The target, a PAS domain-containing protein from Thalassobacter: MSDIEPPDVQSRWQGAPSSPQGALDRIRRFGPSFTLAFFQNSPDSVSLLSAGGVIEYMNPNGLAFLGFDRSDEIAGLSWSTLWPVETQTKVLAALNQAKSGVPARYESTLGYLNAPETRCAITLSPLMAPDGHVDALLAVVRSQ

The starting antibody Fv: VH: QVQLKQSDAELVKPGASVKISCKASGYSSGFQIDHWVKQKPEQGLDWIGYILPETGFTKYNEKFKDKVTLTADKSSSTASMHLNSLTSEDSAVYFCKRTEHRHFYWGQGTTLTVSS VL: DILMTQSHKFMSTSVGDRVSITCKASQDVKNALAWYQQKPGRSPKVLIYSASTRYTGVPDRFTGSGSGTDFTLTISNVQSEDLTDYFCQQYLRGYLTFGVGTKLELK

The site combined a stretch from Gly67 to Glu86 with another from Thr109 to Glu117. Its loops offered nonpolar side chains, including Phe68, Leu77, Tyr112 and Leu113, and exposed backbone, with Asp69, Glu73, Glu86 and Glu117 adding negative charge. Target residues carry no prefix here, while H: and L: mark the antibody's heavy and light chains, each numbered sequentially.

Every structure and binding outcome described here was computed, not measured. Each trial was compared with the reference, the best design up to that point.

## Trial 1: H:52 and L:49

With H:Leu52→Tyr and L:Tyr49→Gly, the antibody was predicted to bind far worse. H:Leu52, in CDR-H2, had rested against Phe68, and the framework residue L:Tyr49 had grazed Glu117. The variant could not be placed reliably on the target, so the contacts could not show whether added bulk at one position or a missing ring at the other was responsible.

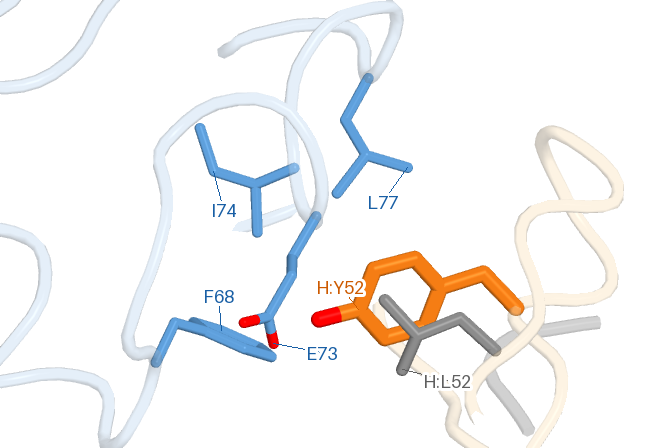
H:Leu52→Tyr beside Phe68, Glu73 and Leu77, with the old side chain gray, the new one orange and target residues blue. Here and below, any dashes link polar atoms that lie close in one sampled model; the text follows the consensus of the predictions, so the two can differ.

## Trial 2: H:30 and L:91

The calculation favored H:Gly30→Thr together with L:Tyr91→Val, and this design became the reference. In CDR-H1, glycine had only brushed Thr81, Trp83 and Tyr112, whereas threonine supplied a side chain that packed on Tyr112. In CDR-L3, the smaller valine kept Leu113 and Asn114 but gave up Ala115. H:Ile33 also gained contact with Phe68. A closer fit was plausible, though neither edit could be credited alone.

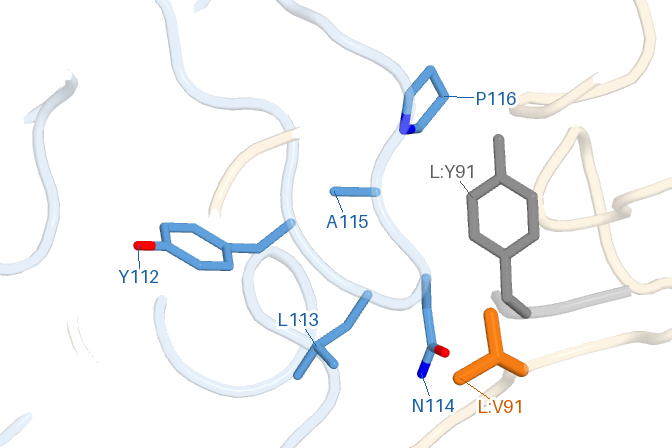
L:Tyr91→Val beside Leu113, Asn114 and Ala115.

## Trial 3: H:30 and H:101

H:Thr30→Ile with H:His101→Leu underperformed in silico by a wide margin. Isoleucine lay against Val85 instead of Tyr112. In CDR-H3, leucine retained histidine's packing on Pro84 and Gly111, but lost Tyr112 and had no polar side-chain atom to sustain the hydrogen bond to the Gly111 backbone. Both positions thus let go of Tyr112, which may have contributed.

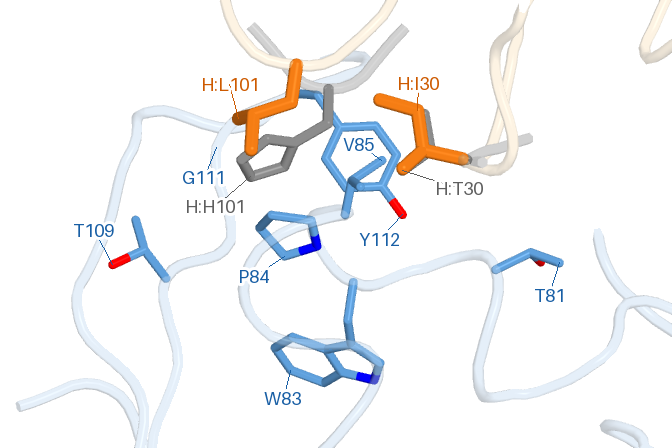
H:His101→Leu and H:Thr30→Ile near Pro84, Val85, Gly111 and Tyr112.

## Trial 4: H:55 and L:50

H:Thr55→Val and L:Ser50→Met gave a design predicted to bind worse, though with some doubt. Valine, similar in shape to threonine, kept the CDR-H2 contacts with Gly76 and Leu77. Methionine in CDR-L2 added Ala115 to serine's contact with Pro116, while L:Val91 lost Asn114. Each edit removed a hydroxyl, but the contacts offered no clear explanation.

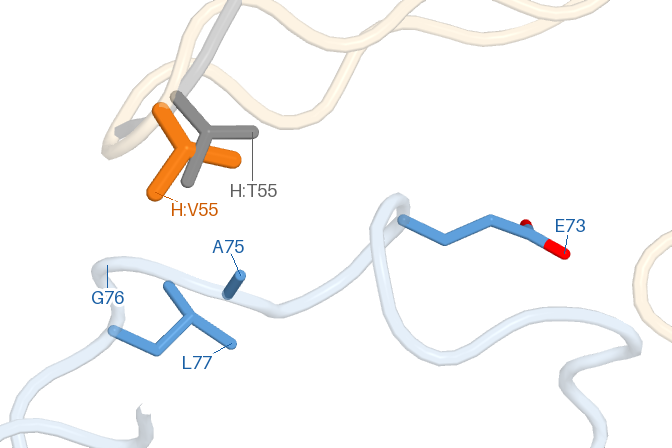
H:Thr55→Val beside Gly76 and Leu77.

## Trial 5: H:52

H:Leu52→Ile left predicted binding essentially unchanged, and the reference stayed. Leucine had lightly touched Phe68 and Glu73, and isoleucine was just as loosely engaged with Glu73 and Leu77. The position appeared to tolerate either branching pattern.

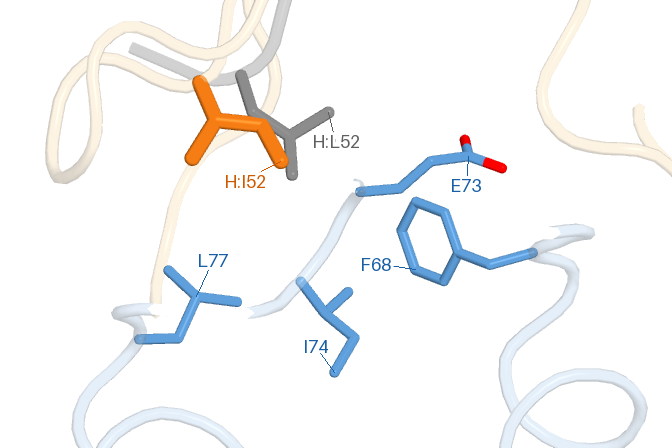
H:Leu52→Ile near Phe68, Glu73 and Leu77.

## Trial 6: H:102 and L:91

The pair H:Arg102→Tyr and L:Val91→Tyr was disfavored by the calculation. The CDR-H3 arginine had formed salt bridges with Glu86 and Glu117, while the neutral tyrosine only packed on Gly111 and Glu117. The restored L:Tyr91 skimmed Asn114 and Ala115, without valine's firmer hold on Leu113 and Asn114. Lost charge pairing, looser packing or both could have accounted for the result.

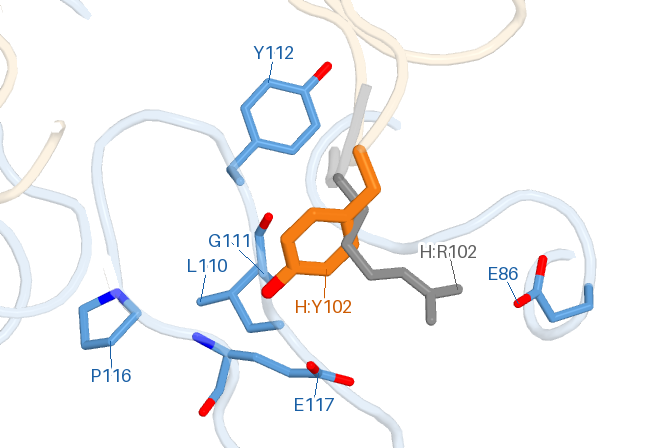
H:Arg102→Tyr near Glu86, Gly111 and Glu117.

## Trial 7: H:101 and H:102

H:His101→Tyr with H:Arg102→Tyr performed about as well as the reference in silico and was not kept. H:Tyr101 preserved packing on Pro84 and Tyr112, trading the hydrogen bond to Gly111 for bonds to the Thr109 backbone and to Glu117. H:Tyr102 again lacked the salt bridges, but now packed along Ala115, Pro116 and Glu117 and hydrogen-bonded to their backbone. These polar contacts may have made up for the lost charge.

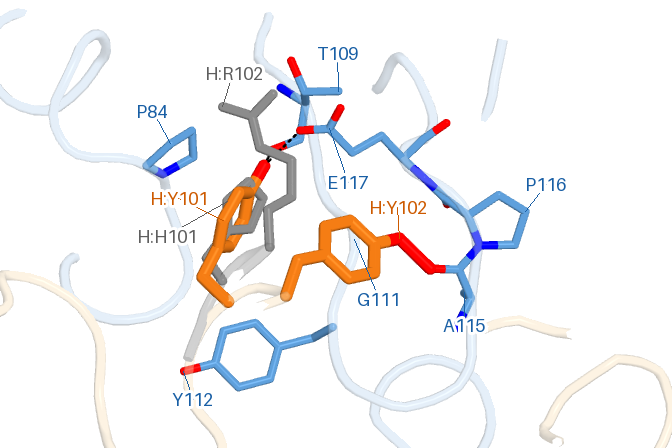
H:His101→Tyr and H:Arg102→Tyr among Pro84, Thr109, Tyr112, Ala115, Pro116 and Glu117.

## Trial 8: H:52 and L:31

Combining H:Leu52→Ile with L:Asn31→Lys produced a design predicted to bind better, which became the reference. Isoleucine again made only glancing contact with Glu73 and Leu77, and nearby H:Glu54 gained a hydrogen bond to Ser78. In CDR-L1, asparagine had packed on Pro116, whereas lysine merely brushed it and Asn114.

Since the isoleucine alone had been neutral, the gain pointed to the lysine, alone or in combination. Its charge may have suited the acidic site, but its direct contacts did not explain the improvement.

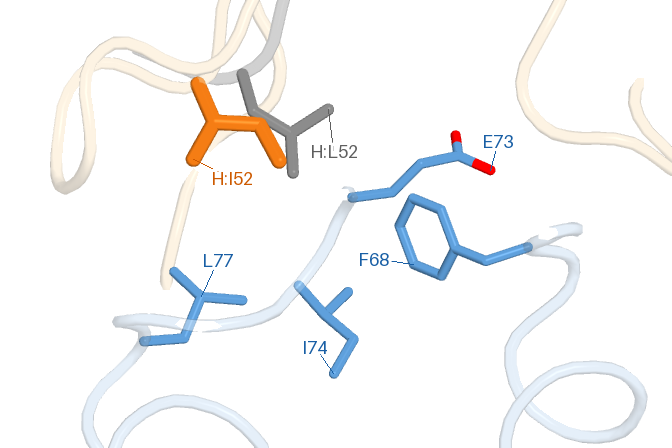
H:Leu52→Ile shown with Phe68, Glu73 and Leu77.

## Trial 9: H:50 and L:94

H:Tyr50→Trp and L:Gly94→Pro together underperformed in silico. Tryptophan in CDR-H2 packed on Phe68 but gave up tyrosine's hydrogen bond to Glu73. Proline in CDR-L3, which has no backbone NH to donate, replaced glycine's backbone hydrogen bond to Gly67 with packing on Gly67 and Phe68. L:Arg93 picked up a bond to Gly67 and other contacts shifted, but the added packing apparently did not repay the losses.

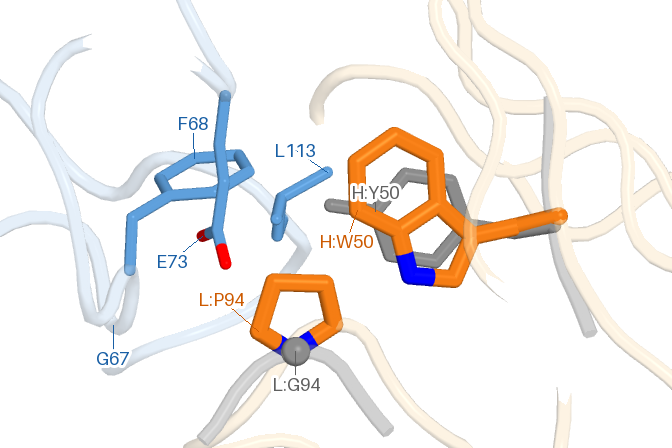
L:Gly94→Pro and H:Tyr50→Trp near Gly67, Phe68 and Glu73.

## Trial 10: H:58 and H:102

With H:Thr58→Pro and H:Arg102→Tyr, the design was predicted to bind worse. Tyrosine exchanged the salt bridges for hydrogen bonds to the backbone of Gly111 and Ala115. Neither residue at H:58 touched the target steadily, yet its CDR-H2 neighbors loosened: H:Glu54 lost its bond to Ser78, and H:Thr55 left Gly76. Proline may have distorted the loop, although its effect could not be separated from that of the tyrosine.

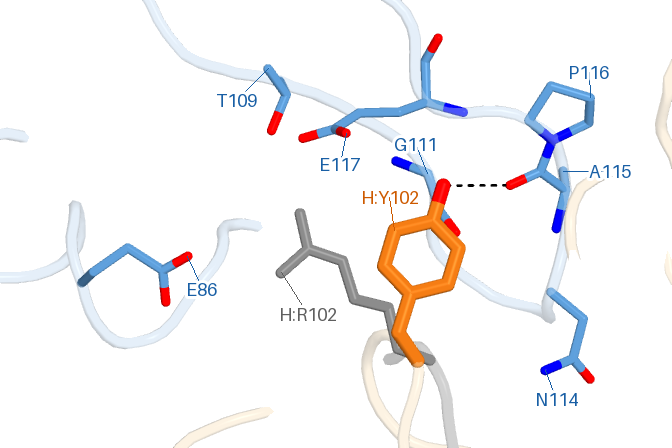
H:Arg102→Tyr near Glu86, Gly111, Ala115 and Glu117.

## Trial 11: L:96

The single edit L:Leu96→Tyr outperformed the reference in silico and replaced it. Leucine in CDR-L3 had made no lasting contact, whereas the longer, hydroxyl-tipped tyrosine hydrogen-bonded to the Gly67 backbone. L:Gly94 lost its own bond to Gly67, and H:Arg102 its packing on Glu117. Meanwhile, H:His101 gained a bond to the Thr109 backbone and L:Lys31 settled on Pro116. The benefit probably came from the new anchor and the reseating that accompanied it.

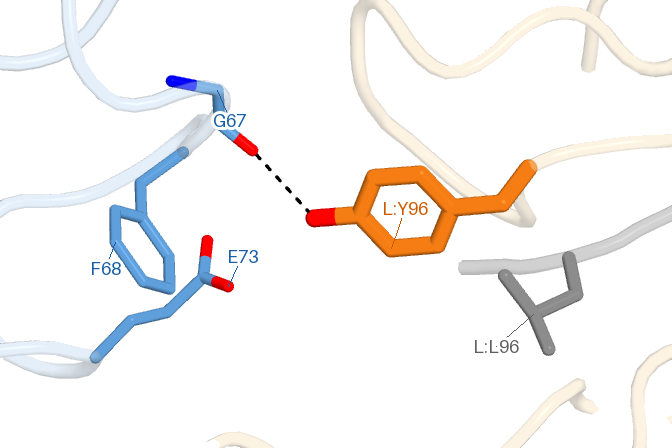
L:Leu96→Tyr beside Gly67, Phe68 and Glu73.

## Trial 12: H:31 and H:54

The calculation strongly disfavored H:Phe31→Leu with H:Glu54→Asp. The CDR-H1 phenylalanine had packed among Phe68, Leu77, Thr81, Leu82 and Tyr112. Leucine kept the backbone hydrogen bond to Thr81 but no longer packed on Thr81 or Leu82. Aspartate, a carbon shorter than glutamate, stayed on Leu77 but lost the bonds to the side chain and backbone of Ser78. H:Lys59 also lost its salt bridge to Glu73. Both replacements seemed too small for their roles.

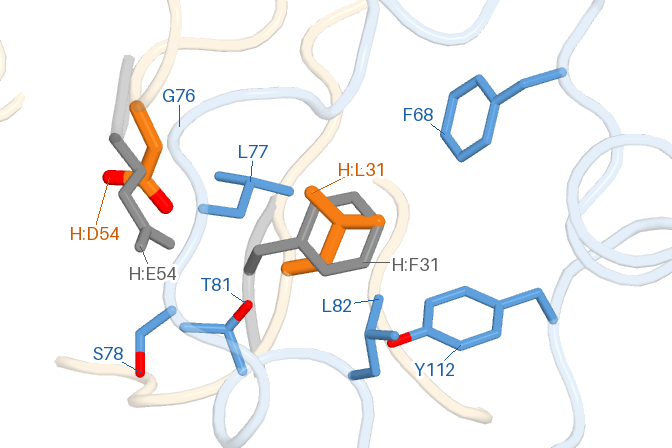
H:Phe31→Leu and H:Glu54→Asp among Phe68, Leu77, Ser78, Thr81, Leu82 and Tyr112.

## Trial 13: L:50 and L:96

L:Ser50→Arg with L:Tyr96→Phe was predicted to bind much worse. Arginine reached Glu117 and formed a salt bridge, but abandoned serine's backbone bond to Ala115 and its packing on Ala115 and Pro116. Phenylalanine, lacking the hydroxyl, lost Gly67 and found no stable partner. H:His101 and H:Lys59 also shed contacts. A new charge pair was evidently not enough to offset these losses.

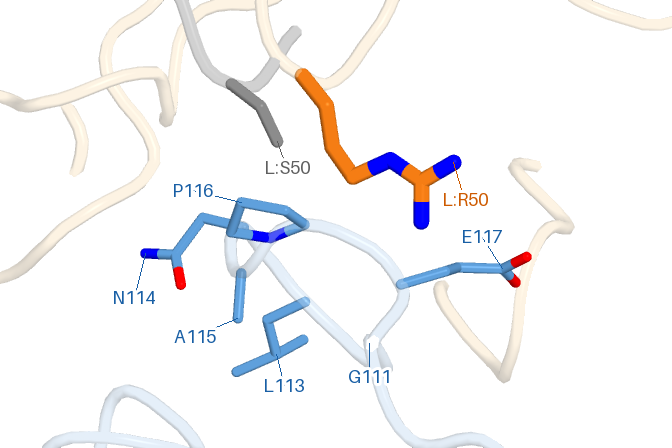
L:Ser50→Arg near Ala115, Pro116 and Glu117.

## Trial 14: L:92 and L:93

The CDR-L3 edits L:Leu92→Ile and L:Arg93→Leu sharply underperformed in silico. Isoleucine lost leucine's faint contact with Gly67 and Phe68. Arginine had lain against Asp69, which its uncharged replacement scarcely reached. L:Tyr96 also lost its bond to Gly67, suggesting that this anchor depended on how the rest of the loop sat.

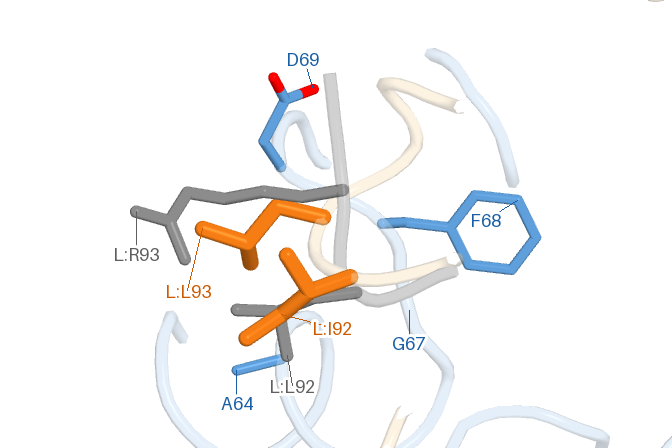
L:Arg93→Leu and L:Leu92→Ile near Gly67, Phe68 and Asp69.

## The resulting design

The best design came from trial 11 and carried H:Gly30→Thr, H:Leu52→Ile, L:Asn31→Lys, L:Tyr91→Val and L:Leu96→Tyr. It was predicted to bind far better than the starting antibody, with a confidently modelled interface.

Its sequence: VH: QVQLKQSDAELVKPGASVKISCKASGYSSTFQIDHWVKQKPEQGLDWIGYIIPETGFTKYNEKFKDKVTLTADKSSSTASMHLNSLTSEDSAVYFCKRTEHRHFYWGQGTTLTVSS VL: DILMTQSHKFMSTSVGDRVSITCKASQDVKKALAWYQQKPGRSPKVLIYSASTRYTGVPDRFTGSGSGTDFTLTISNVQSEDLTDYFCQQVLRGYYTFGVGTKLELK

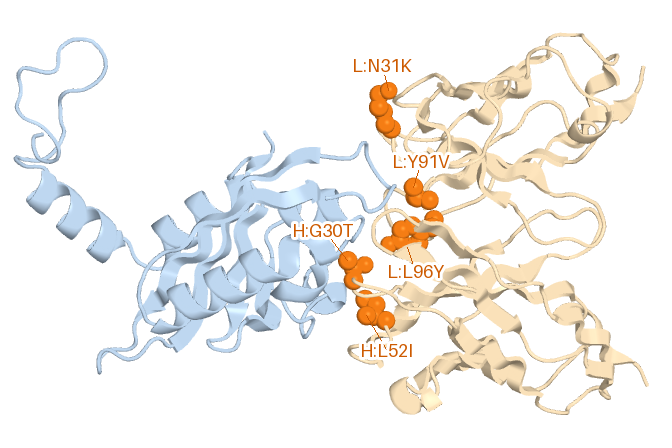
The final complex, with the target pale blue, the antibody pale orange and side chains that differ from the start as orange spheres.

## What the target wanted

The predictions favored a large aromatic residue at H:31 in the patch formed by Phe68, Leu77, Leu82 and Tyr112, with medium aliphatic residues at H:33 and H:52 against Phe68. Along Leu113 to Pro116, the preferred design placed H:Phe104 and L:Tyr49 on Leu113, and compact side chains at L:50 and L:91.

They also favored polar groups with the right reach: tyrosine at L:96 for the Gly67 backbone, tyrosine at H:50 for Glu73, glutamate at H:54 for Ser78, and a hydrogen-bonding ring at H:101 beside Pro84 and Tyr112. Positive residues at H:59, H:102 and L:93 faced the acidic side chains, although tyrosines at both H:101 and H:102 were an even trade.

Designs were disfavored when they exchanged these hydrogen bonds for nonpolar packing, shortened H:31 and H:54, enlarged L:50, or put proline at H:58 or L:94. All those edits came in pairs, so the individual warnings remained inferences. The clearest single lesson was that a side chain able to reach exposed target backbone, as L:Tyr96 did, improved predicted binding.